Client: My target is a bacterial acyl-CoA thioesterase. The site pairs a largely acidic helix with a loop bearing positive charges, so a binder must satisfy both and repay the cost of displacing their water. How can an antibody Fv manage that?

Target: MENIVERRIMWGDLDALGIVFYPRYYEWFDGCAHQFFEVIGISHDHLWKAHGIVFGLAETRCRYKRAGRYHQRIKIGTQLEDLRTKTLMLRHTVTRGDNGKTMVIGVEKRVCMDASDIHNLKMATIPEKVYQVLEDALVESTPIEP

Starting design: VH: QVQLQESGPGLVAPSQSLSITCTVSGFPVSRYIWNWVRQPPGKGLEWLGMIDQDGDTGYNSALKSRLSISKDNSKSQVFLKMNSLHTDDTARYYCARFRLSGFDYWGQGTTVTVSS VL: DIVLTQSPASLSASVGETVTITCRASGNVDNYLAWYQQKQGKSPQLLVYYASNLADGVPSRFSGSGSGTQYSLKINSLQPDDFGSYYCQHNTITSSTFGGGTKLEIK

A model of the two together, with the target as the first chain:
Amino acid sequence: MENIVERRIMWGDLDALGIVFYPRYYEWFDGCAHQFFEVIGISHDHLWKAHGIVFGLAETRCRYKRAGRYHQRIKIGTQLEDLRTKTLMLRHTVTRGDNGKTMVIGVEKRVCMDASDIHNLKMATIPEKVYQVLEDALVESTPIEP
Amino acid sequence: QVQLQESGPGLVAPSQSLSITCTVSGFPVSRYIWNWVRQPPGKGLEWLGMIDQDGDTGYNSALKSRLSISKDNSKSQVFLKMNSLHTDDTARYYCARFRLSGFDYWGQGTTVTVSS
Amino acid sequence: DIVLTQSPASLSASVGETVTITCRASGNVDNYLAWYQQKQGKSPQLLVYYASNLADGVPSRFSGSGSGTQYSLKINSLQPDDFGSYYCQHNTITSSTFGGGTKLEIK
């Protein structure tokens, strides 16, 4: 399963060199991760209210292959590439809309946290109902290094 | 092609320890949850325990004190150890993969006989 | 701990008949119930997972149903190859339990 989000690179996304300021990609990936969970039926507010959990961010990594520039249209594809009993990994692939060439590859590791007491978050096993949804969405391929 | 193959000692004396190896081909052991199940002659299936992707384990509560499950991702192997054997531990022992709330791949099993 | 009770413990039927095997859970298992077939001398084979989903390659004459604490496996148009033992199973990502089994014998 892959969810695709499109955006246009705008003036405020750029640094002084006229290319995308790299923290913008992290902002976009966080939004794409939330949309991925929503599309498969386990949005973060649903996870919290129905299951008492959140997927907290543990690790992020990006490889920047091609610069993003003003007015470019991009696609950000999000896939679940690894699933464990307490953690998962998402892959974000940014491609240039006009030629499909890869611009950025991002990965993020998230940890299932018991959020039943918001003041005392603890690592937890992914609830069975949530694990089944994630497992059904999982891409069974060898991960590509970013 | 996916294969799970158990190998064990065949015959073991009471009070000794049992060690069984599940060798997995076609899948990376590190990606899945693995389970052990046994079946005494002429009887039903009994779940023994599991090991997850990170090496965390869960066990049948009645047997927990005698069981240890481990794995070696680099050798594509999952291990079962059972201590303090009794003749009632005579059974065919299976390894199986958990996926989508079922055990979708099973080994052929290996028979272990516990007798003097 | 969840306990699964299968009924009947044994069953005789003729080729072409329809049979139903039941599995009662001691508590709500939320459809996390699987069914297995085990032919004489062979490993168990997954038939149904998540109460009603057929495993790959399983003939459509098998079907699972149920919810909560009450589940069933139905075999339509029984074939000679269907004799053997059948087990229900409740499992989570960290634990599992099996029912006591149902032995199906062909008349």
């Amino acid at each position: 399963m892959e969810n695709i989000v499109e955006r246009r690179i705008m003036w405020g996304d750029l640094d002084a060199l006229g290319i995308v300021f790299y923290p913008r990609y992290y902002e976009w990936f966080d939004g794409c991760a939330h949309q991925f969970f929503e599309v498969i039926g386990i949005s973060h507010d649903h996870l919290w209210k129905a299951h008492g959990i959140v997927f907290g961010l543990a690790e992020t990594r990006c490889r920047y292959k091609r610069a993003g520039r003003y007015h470019q249209r991009i696609k950000i594809g999000t896939q679940l590439e690894d699933l464990r009993t307490k953690t998962l990994m998402l892959r974000h692939t940014v491609t240039r809309g006009d030629n499909g060439k890869t611009m950025v590859i991002g990965v993020e590791k998230r940890v299932c946290m018991d959020a039943s007491d918001i003041h005392n978050l603890k690592m937890a096993t992914i609830p069975e109902k949530v694990y089944q949804v994630l497992e059904d969405a999982l891409v069974e391929s060898t991960p590509i290094e970013p | 092609q996916v294969q799970l193959q158990e190998s064990g000692p065949g015959l073991v004396a009471p009070s000794q320890s049992l060690s069984i190896t599940c060798t997995v081909s076609g899948f990376p052991v590190s990606r899945y949850i693995w389970n052990w199940v046994r079946q005494p002659p002429g009887k039903g299936l009994e779940w023994l325990g599991m090991i997850d992707q990170d090496g965390d384990t869960g066990y049948n509560s009645a047997l927990k004190s005698r069981l240890s499950i481990s794995k070696d991702n680099s050798k594509s192997q999952v291990f079962l150890k059972m201590n303090s054997l009794h003749t009632d531990d005579t059974a065919r022992y299976y390894c199986a993969r958990f996926r989508l709330s079922g055990f979708d791949y099973w080994g052929q099993g290996t028979t272990v006989t516990v007798s003097s | 701990d969840i306990v699964l009770t299968q009924s009947p413990a044994s069953l005789s039927a003729s080729v072409g008949e329809t049979v139903t095997i039941t599995c009662r859970a001691s508590g709500n298992v939320d459809n996390y119930l699987a069914w297995y077939q085990q032919k004489q001398g062979k490993s168990p084979q997954l038939l149904v997972y998540y109460a009603s989903n057929l495993a790959d390659g399983v003939p459509s004459r098998f079907s699972g149903s149920g919810s909560g604490t009450q589940y069933s496996l139905k075999i339509n148009s029984l074939q000679p190859d269907d004799f053997g033992s059948y087990y229900c199973q409740h499992n989570t990502i960290t634990s599992s339990t099996f029912g006591g089994g149902t032995k199906l014998e062909i008349k």

Consultant: Every structure and effect I describe is predicted, and none comes from measurement. Numbering is sequential along each chain. Initially, heavy-chain CDR-H2 holds the target's R84 to K86 loop, while CDR-H3 and the light-chain loops meet the helix around E128 to D136.

Client: Is heavy-chain R to N at position 31 likely to make the binder stickier?

Consultant: No, likely less sticky. In CDR-H1, R31 forms a salt bridge with target D82, which neutral asparagine cannot do. That may explain the loss, but the variant cannot be placed reliably, so its contacts are uncertain. The starting design remains the current lead.

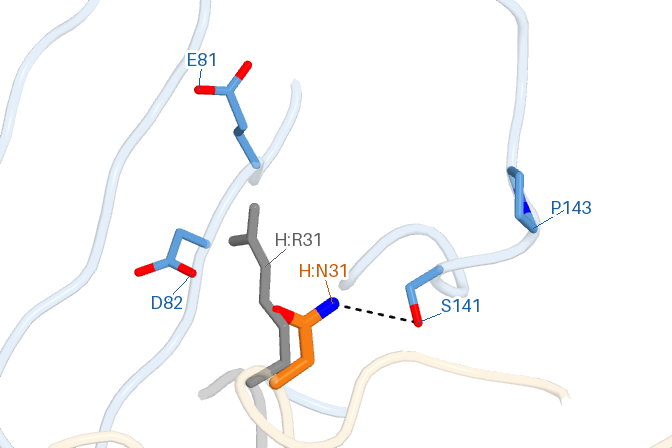
Heavy-chain R to N at position 31 near target E81, D82, S141 and P143, with the old side chain gray, the new orange and target residues blue. Each close-up shows one of several predicted models, with close polar atoms joined by dashes; the description keeps to bonds found in a majority of the models.

Client: Is light-chain Y to F at position 32 harmful or helpful to the complex?

Consultant: Helpful, by prediction, and it enters the current lead. This CDR-L1 tyrosine rests against target E128 and hydrogen-bonds to the K129 backbone. Phenylalanine gives up that bond but lies against both residues, while heavy-chain F98 gains contact with target Y131. A plain ring may better suit the carbon stems of these charged side chains.

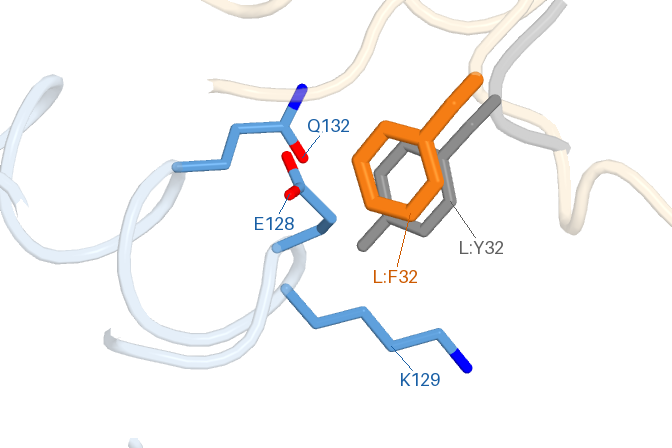
Light-chain Y to F at position 32, with target E128, K129 and Q132.

Client: With heavy-chain F to R at position 98, does the binder become less sticky?

Consultant: No, it is predicted to become stickier. This CDR-H3 residue trades contact with target Y131 for a salt bridge to E128, plausibly a better match for an acidic helix. Target Q132 also gains hydrogen bonds from heavy-chain S101 and the L100 backbone, plus contact with light-chain F32. The current lead now carries both substitutions.

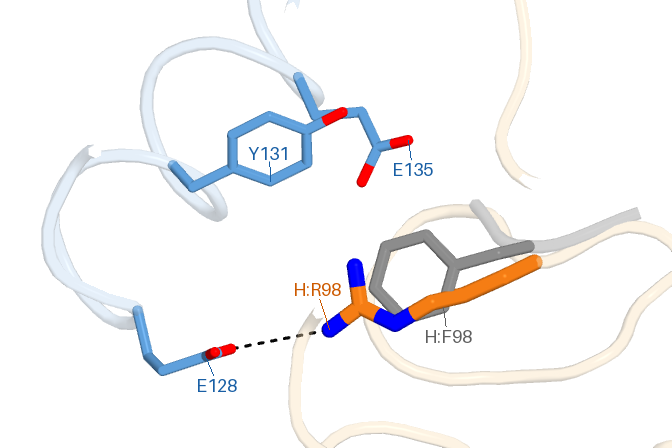
Heavy-chain F to R at position 98, with target E128, Y131 and E135.

Client: What happens to binding with heavy-chain D to Y at position 52 plus light-chain I to W at position 93?

Consultant: Predicted binding decreases sharply, so neither is kept. Heavy-chain Y52 still touches target T85 but lacks aspartate's hydrogen bond to it. In CDR-L3, W93 keeps isoleucine's contacts, reaches target T125 and bonds to the I126 backbone. However, heavy-chain D54 and D56 lose their salt bridges to target R84 and K86, and heavy-chain Q53 loses its bond to the T85 backbone. Added bulk may dislodge CDR-H2, though neither substitution can be blamed alone.

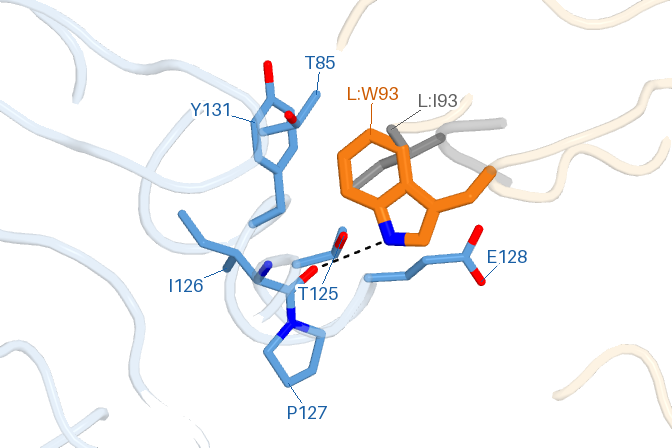
Light-chain I to W at position 93, with target T85, T125, I126, E128 and Y131.

Client: Does heavy-chain R to N at position 98, with light-chain T to A at position 92, render the binder less effective?

Consultant: Yes, less effective in the model, and the current lead stands. Heavy-chain N98 loses the salt bridge to target E128 and only grazes E135. Light-chain A92 hardly reaches E128, where threonine sat snugly. Both loosen the hold on one glutamate, so either could matter.

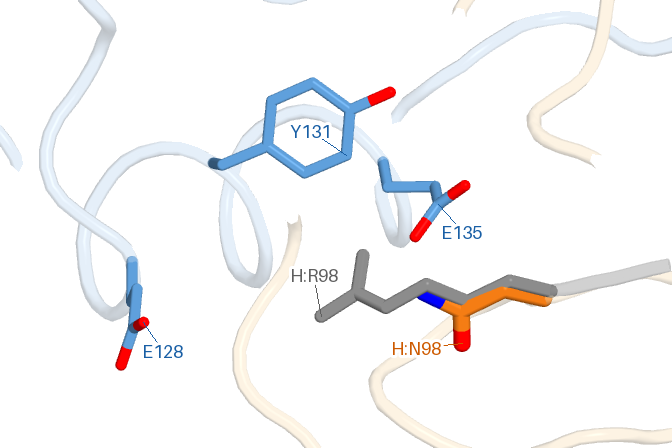
Heavy-chain R to N at position 98, with target E128, Y131 and E135.

Client: Suppose someone swaps in heavy-chain R to I at position 99 and S to N at position 101. Is that an upgrade?

Consultant: No, a predicted downgrade, and both are dropped. In CDR-H3, R99 lies along target E135 and pairs with E140, while S101 hydrogen-bonds to Q132. Isoleucine merely brushes E135, and asparagine skims E128 and E135. This variant cannot separate the costs of those losses.

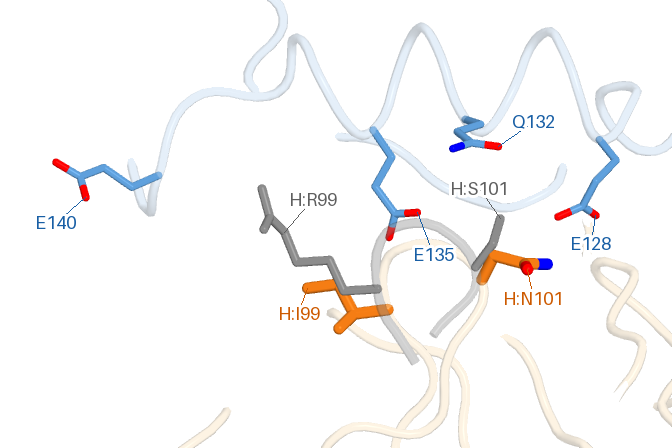
Heavy-chain R to I at position 99 and S to N at position 101, with target E128, Q132, E135 and E140.

Client: Is heavy-chain S to E at position 101 likely to make it stickier?

Consultant: No, likely less sticky, so serine stays. Glutamate touches target Q132 without serine's hydrogen bond and brings negative charge near E135, probably causing repulsion. Heavy-chain L100 also loses its backbone bond to Q132, and heavy-chain R99 and I33 lose their packing against target E135 and Y131, respectively.

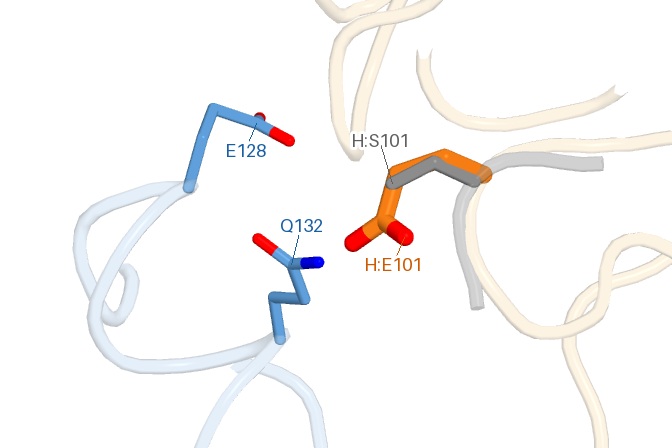
Heavy-chain S to E at position 101, with target E128 and Q132.

Client: Is heavy-chain R to V at position 98, together with S to K at position 101, harmful or helpful?

Consultant: Harmful, as computed, leaving the current lead unchanged. Valine forfeits the salt bridge to target E128 and finds no lasting partner. Lysine exchanges the Q132 bond for one from its own backbone to E135. Heavy-chain R99 and L100 gain helix contacts, but heavy-chain I33 and Q53 let go of target Y131. Apparently those gains cannot cover the losses.

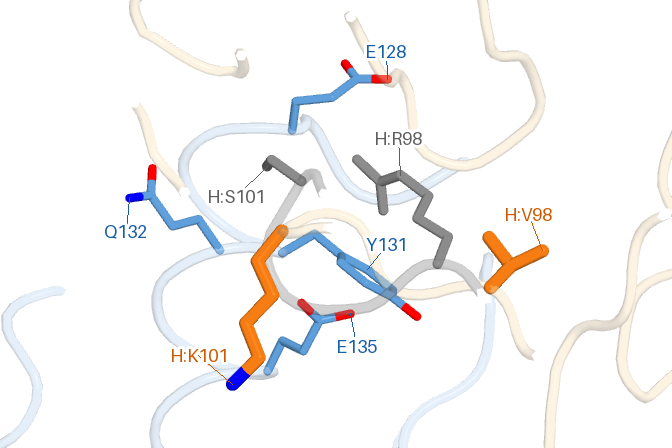
Heavy-chain R to V at position 98 and S to K at position 101, with target E128, Y131, Q132 and E135.

Client: With heavy-chain R to L at position 99, does the binder become less sticky?

Consultant: No, it is expected to be about equally sticky, and the current lead keeps arginine. Leucine preserves the packing against target E135 without the E140 salt bridge. That suggests the packing matters more, and its weakening may have contributed to the earlier loss with isoleucine.

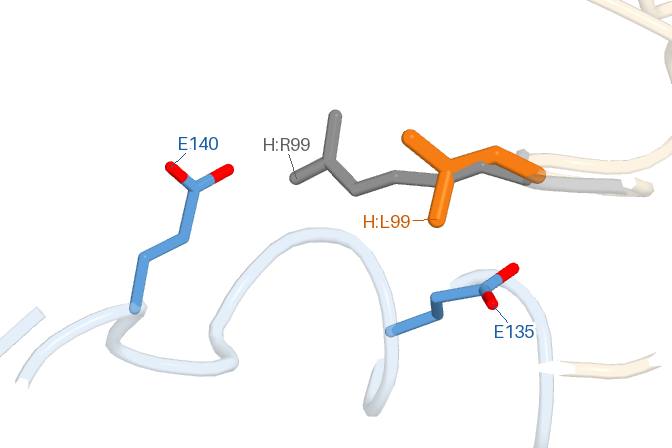
Heavy-chain R to L at position 99, with target E135 and E140.

Client: What happens with heavy-chain Q to L at position 53?

Consultant: Computed binding falls steeply, so glutamine stays. From CDR-H2, it hydrogen-bonds to target Y131 and the L83 and T85 backbones, tying helix to loop. Leucine still rests against R84 and bonds to it through its own backbone, but its side chain cannot replace the amide's bonds, which is the likely cost. Light-chain F32 also loses contact with target Q132.

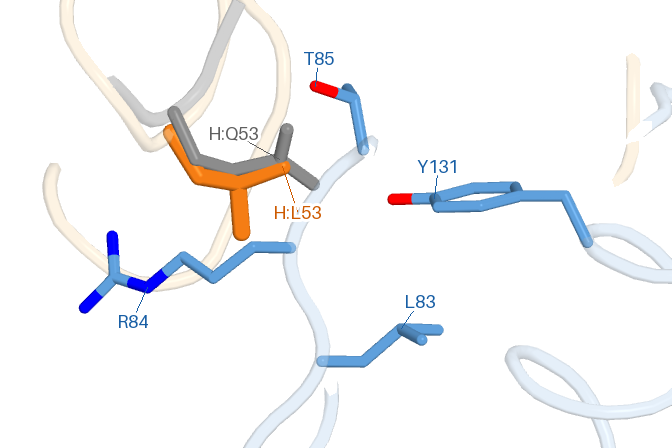
Heavy-chain Q to L at position 53, with target L83, R84, T85 and Y131.

Client: Does heavy-chain D to Y at position 52, with S to R at position 101, render it less effective?

Consultant: Yes, far less effective by prediction, and neither carries forward. Arginine trades the bond to target Q132 for a salt bridge with D136, and tyrosine again lacks the T85 hydrogen bond. Heavy-chain R99 and L100 gain helix contacts, while heavy-chain I33 and Q53 lose target Y131. Both variants containing Y52 fare very poorly, which casts suspicion on it without isolating it.

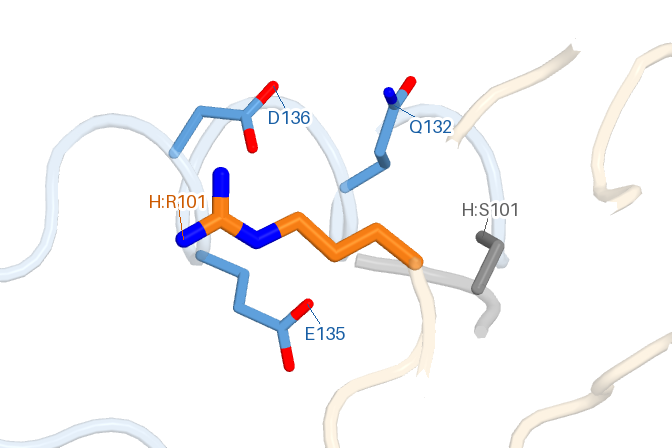
Heavy-chain S to R at position 101, with target Q132, E135 and D136.

Client: Would heavy-chain I to P at position 33 be an upgrade?

Consultant: No, a modelled downgrade, so isoleucine remains. It sits against target Y131, which proline scarcely reaches. Heavy-chain Q53 also loses its bond to the target's T85 backbone, and heavy-chain D56 its salt bridge to K86. Proline's constrained ring may reshape CDR-H1 and disturb the neighboring loop.

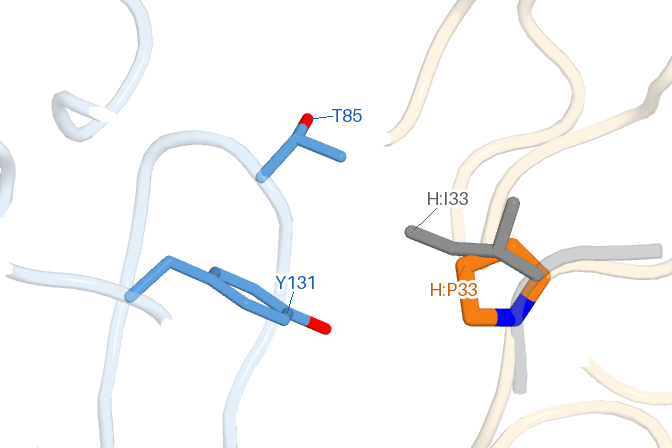
Heavy-chain I to P at position 33, with target T85 and Y131.

Client: Are heavy-chain F to L at position 103 and light-chain T to F at position 92 likely to make it stickier?

Consultant: Yes, likely stickier, and both join the current lead. Neither residue at heavy-chain 103 touches the target consistently. Light-chain F92 lies against target E128, as threonine did, and light-chain I93 loses contact with target T85. The ring might cover E128 more fully, but the contacts neither explain the gain nor assign the credit.

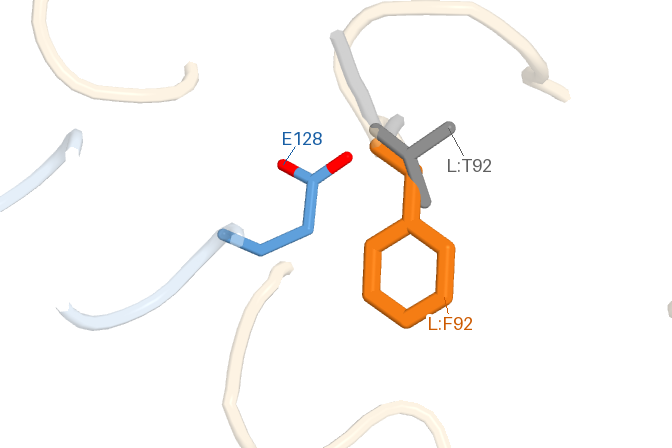
Light-chain T to F at position 92, with target E128.

Client: Is heavy-chain D to Y at position 56 harmful or helpful?

Consultant: Neither; it is predicted to be roughly neutral, and aspartate stays. The salt bridge to target K86 gives way to packing against that lysine, which perhaps compensates. Heavy-chain R31 also loses a hydrogen bond to the target's V139 backbone.

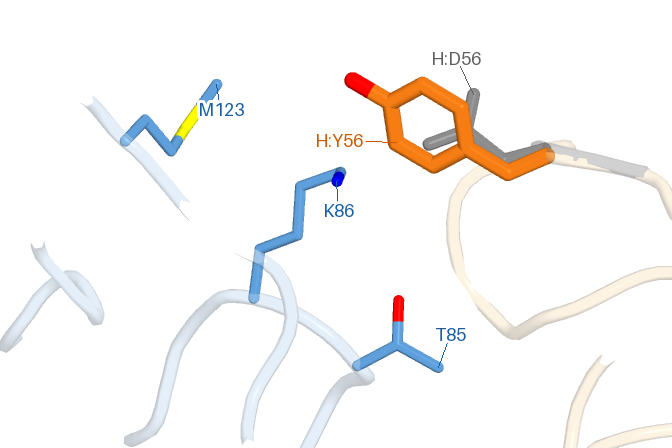
Heavy-chain D to Y at position 56, with target T85, K86 and M123.

Client: With light-chain F to Y at position 32, does the binder become less sticky?

Consultant: Yes, much less sticky in the model, so phenylalanine is retained. Tyrosine hydrogen-bonds to the target's E128 and K129 backbones and still touches E128, but loses the packing against K129 and Q132. Light-chain D30 stops nestling against K129 too. As in the earlier comparison, the hydroxyl seems to cost more in fit than its bonds repay.

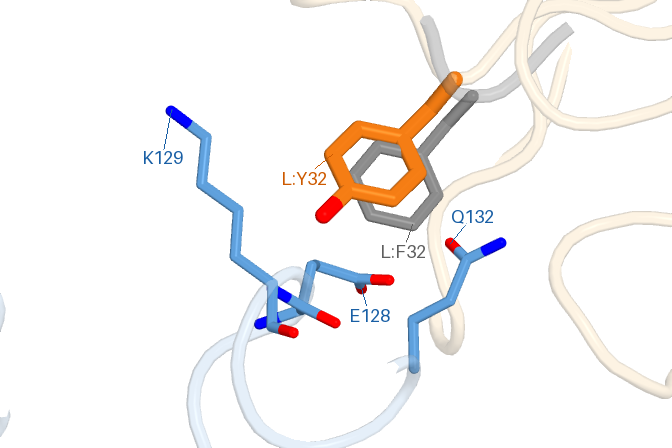
Light-chain F to Y at position 32, with target E128, K129 and Q132.

Client: Which design comes out best overall?

Consultant: The one combining heavy-chain F to R at position 98 and F to L at position 103 with light-chain Y to F at position 32 and T to F at position 92. It is predicted to bind far better than the start, with a confidently modelled interface.

Final design: VH: QVQLQESGPGLVAPSQSLSITCTVSGFPVSRYIWNWVRQPPGKGLEWLGMIDQDGDTGYNSALKSRLSISKDNSKSQVFLKMNSLHTDDTARYYCARRRLSGLDYWGQGTTVTVSS VL: DIVLTQSPASLSASVGETVTITCRASGNVDNFLAWYQQKQGKSPQLLVYYASNLADGVPSRFSGSGSGTQYSLKINSLQPDDFGSYYCQHNFITSSTFGGGTKLEIK

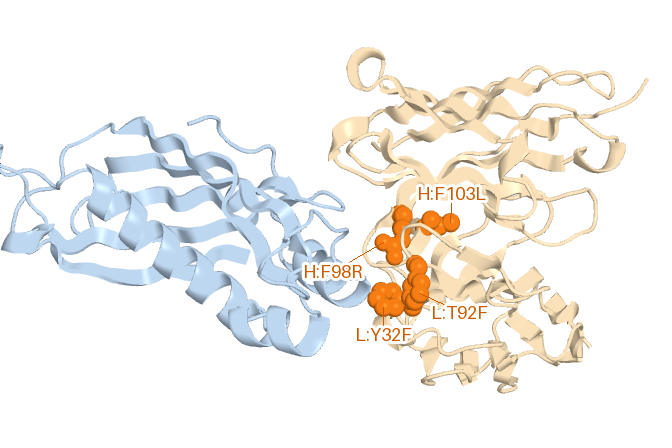
The whole final complex, with the target pale blue, the binder pale orange and side chains that differ from the start as orange spheres.

Client: So what does this target want from a binder?

Consultant: At the target's loop, the predictions favor an amide at heavy-chain 53 that also reaches Y131, flanked by the small acidic D52 and D54. At the helix, they favor heavy-chain arginine at 98 for target E128, a small hydroxyl at 101 for Q132, and isoleucine at 33 against Y131. Light-chain 32 does better with a plain aromatic ring, while light-chain F92 and heavy-chain L103 are supported only as a pair.

Heavy-chain 56 and 99 appear able to give up salt bridges if the replacement packs against the target. The predictions discourage negative charge at heavy-chain 101, proline at 33, leucine at 53 and probably bulk at 52, along with a ring hydroxyl at light-chain 32.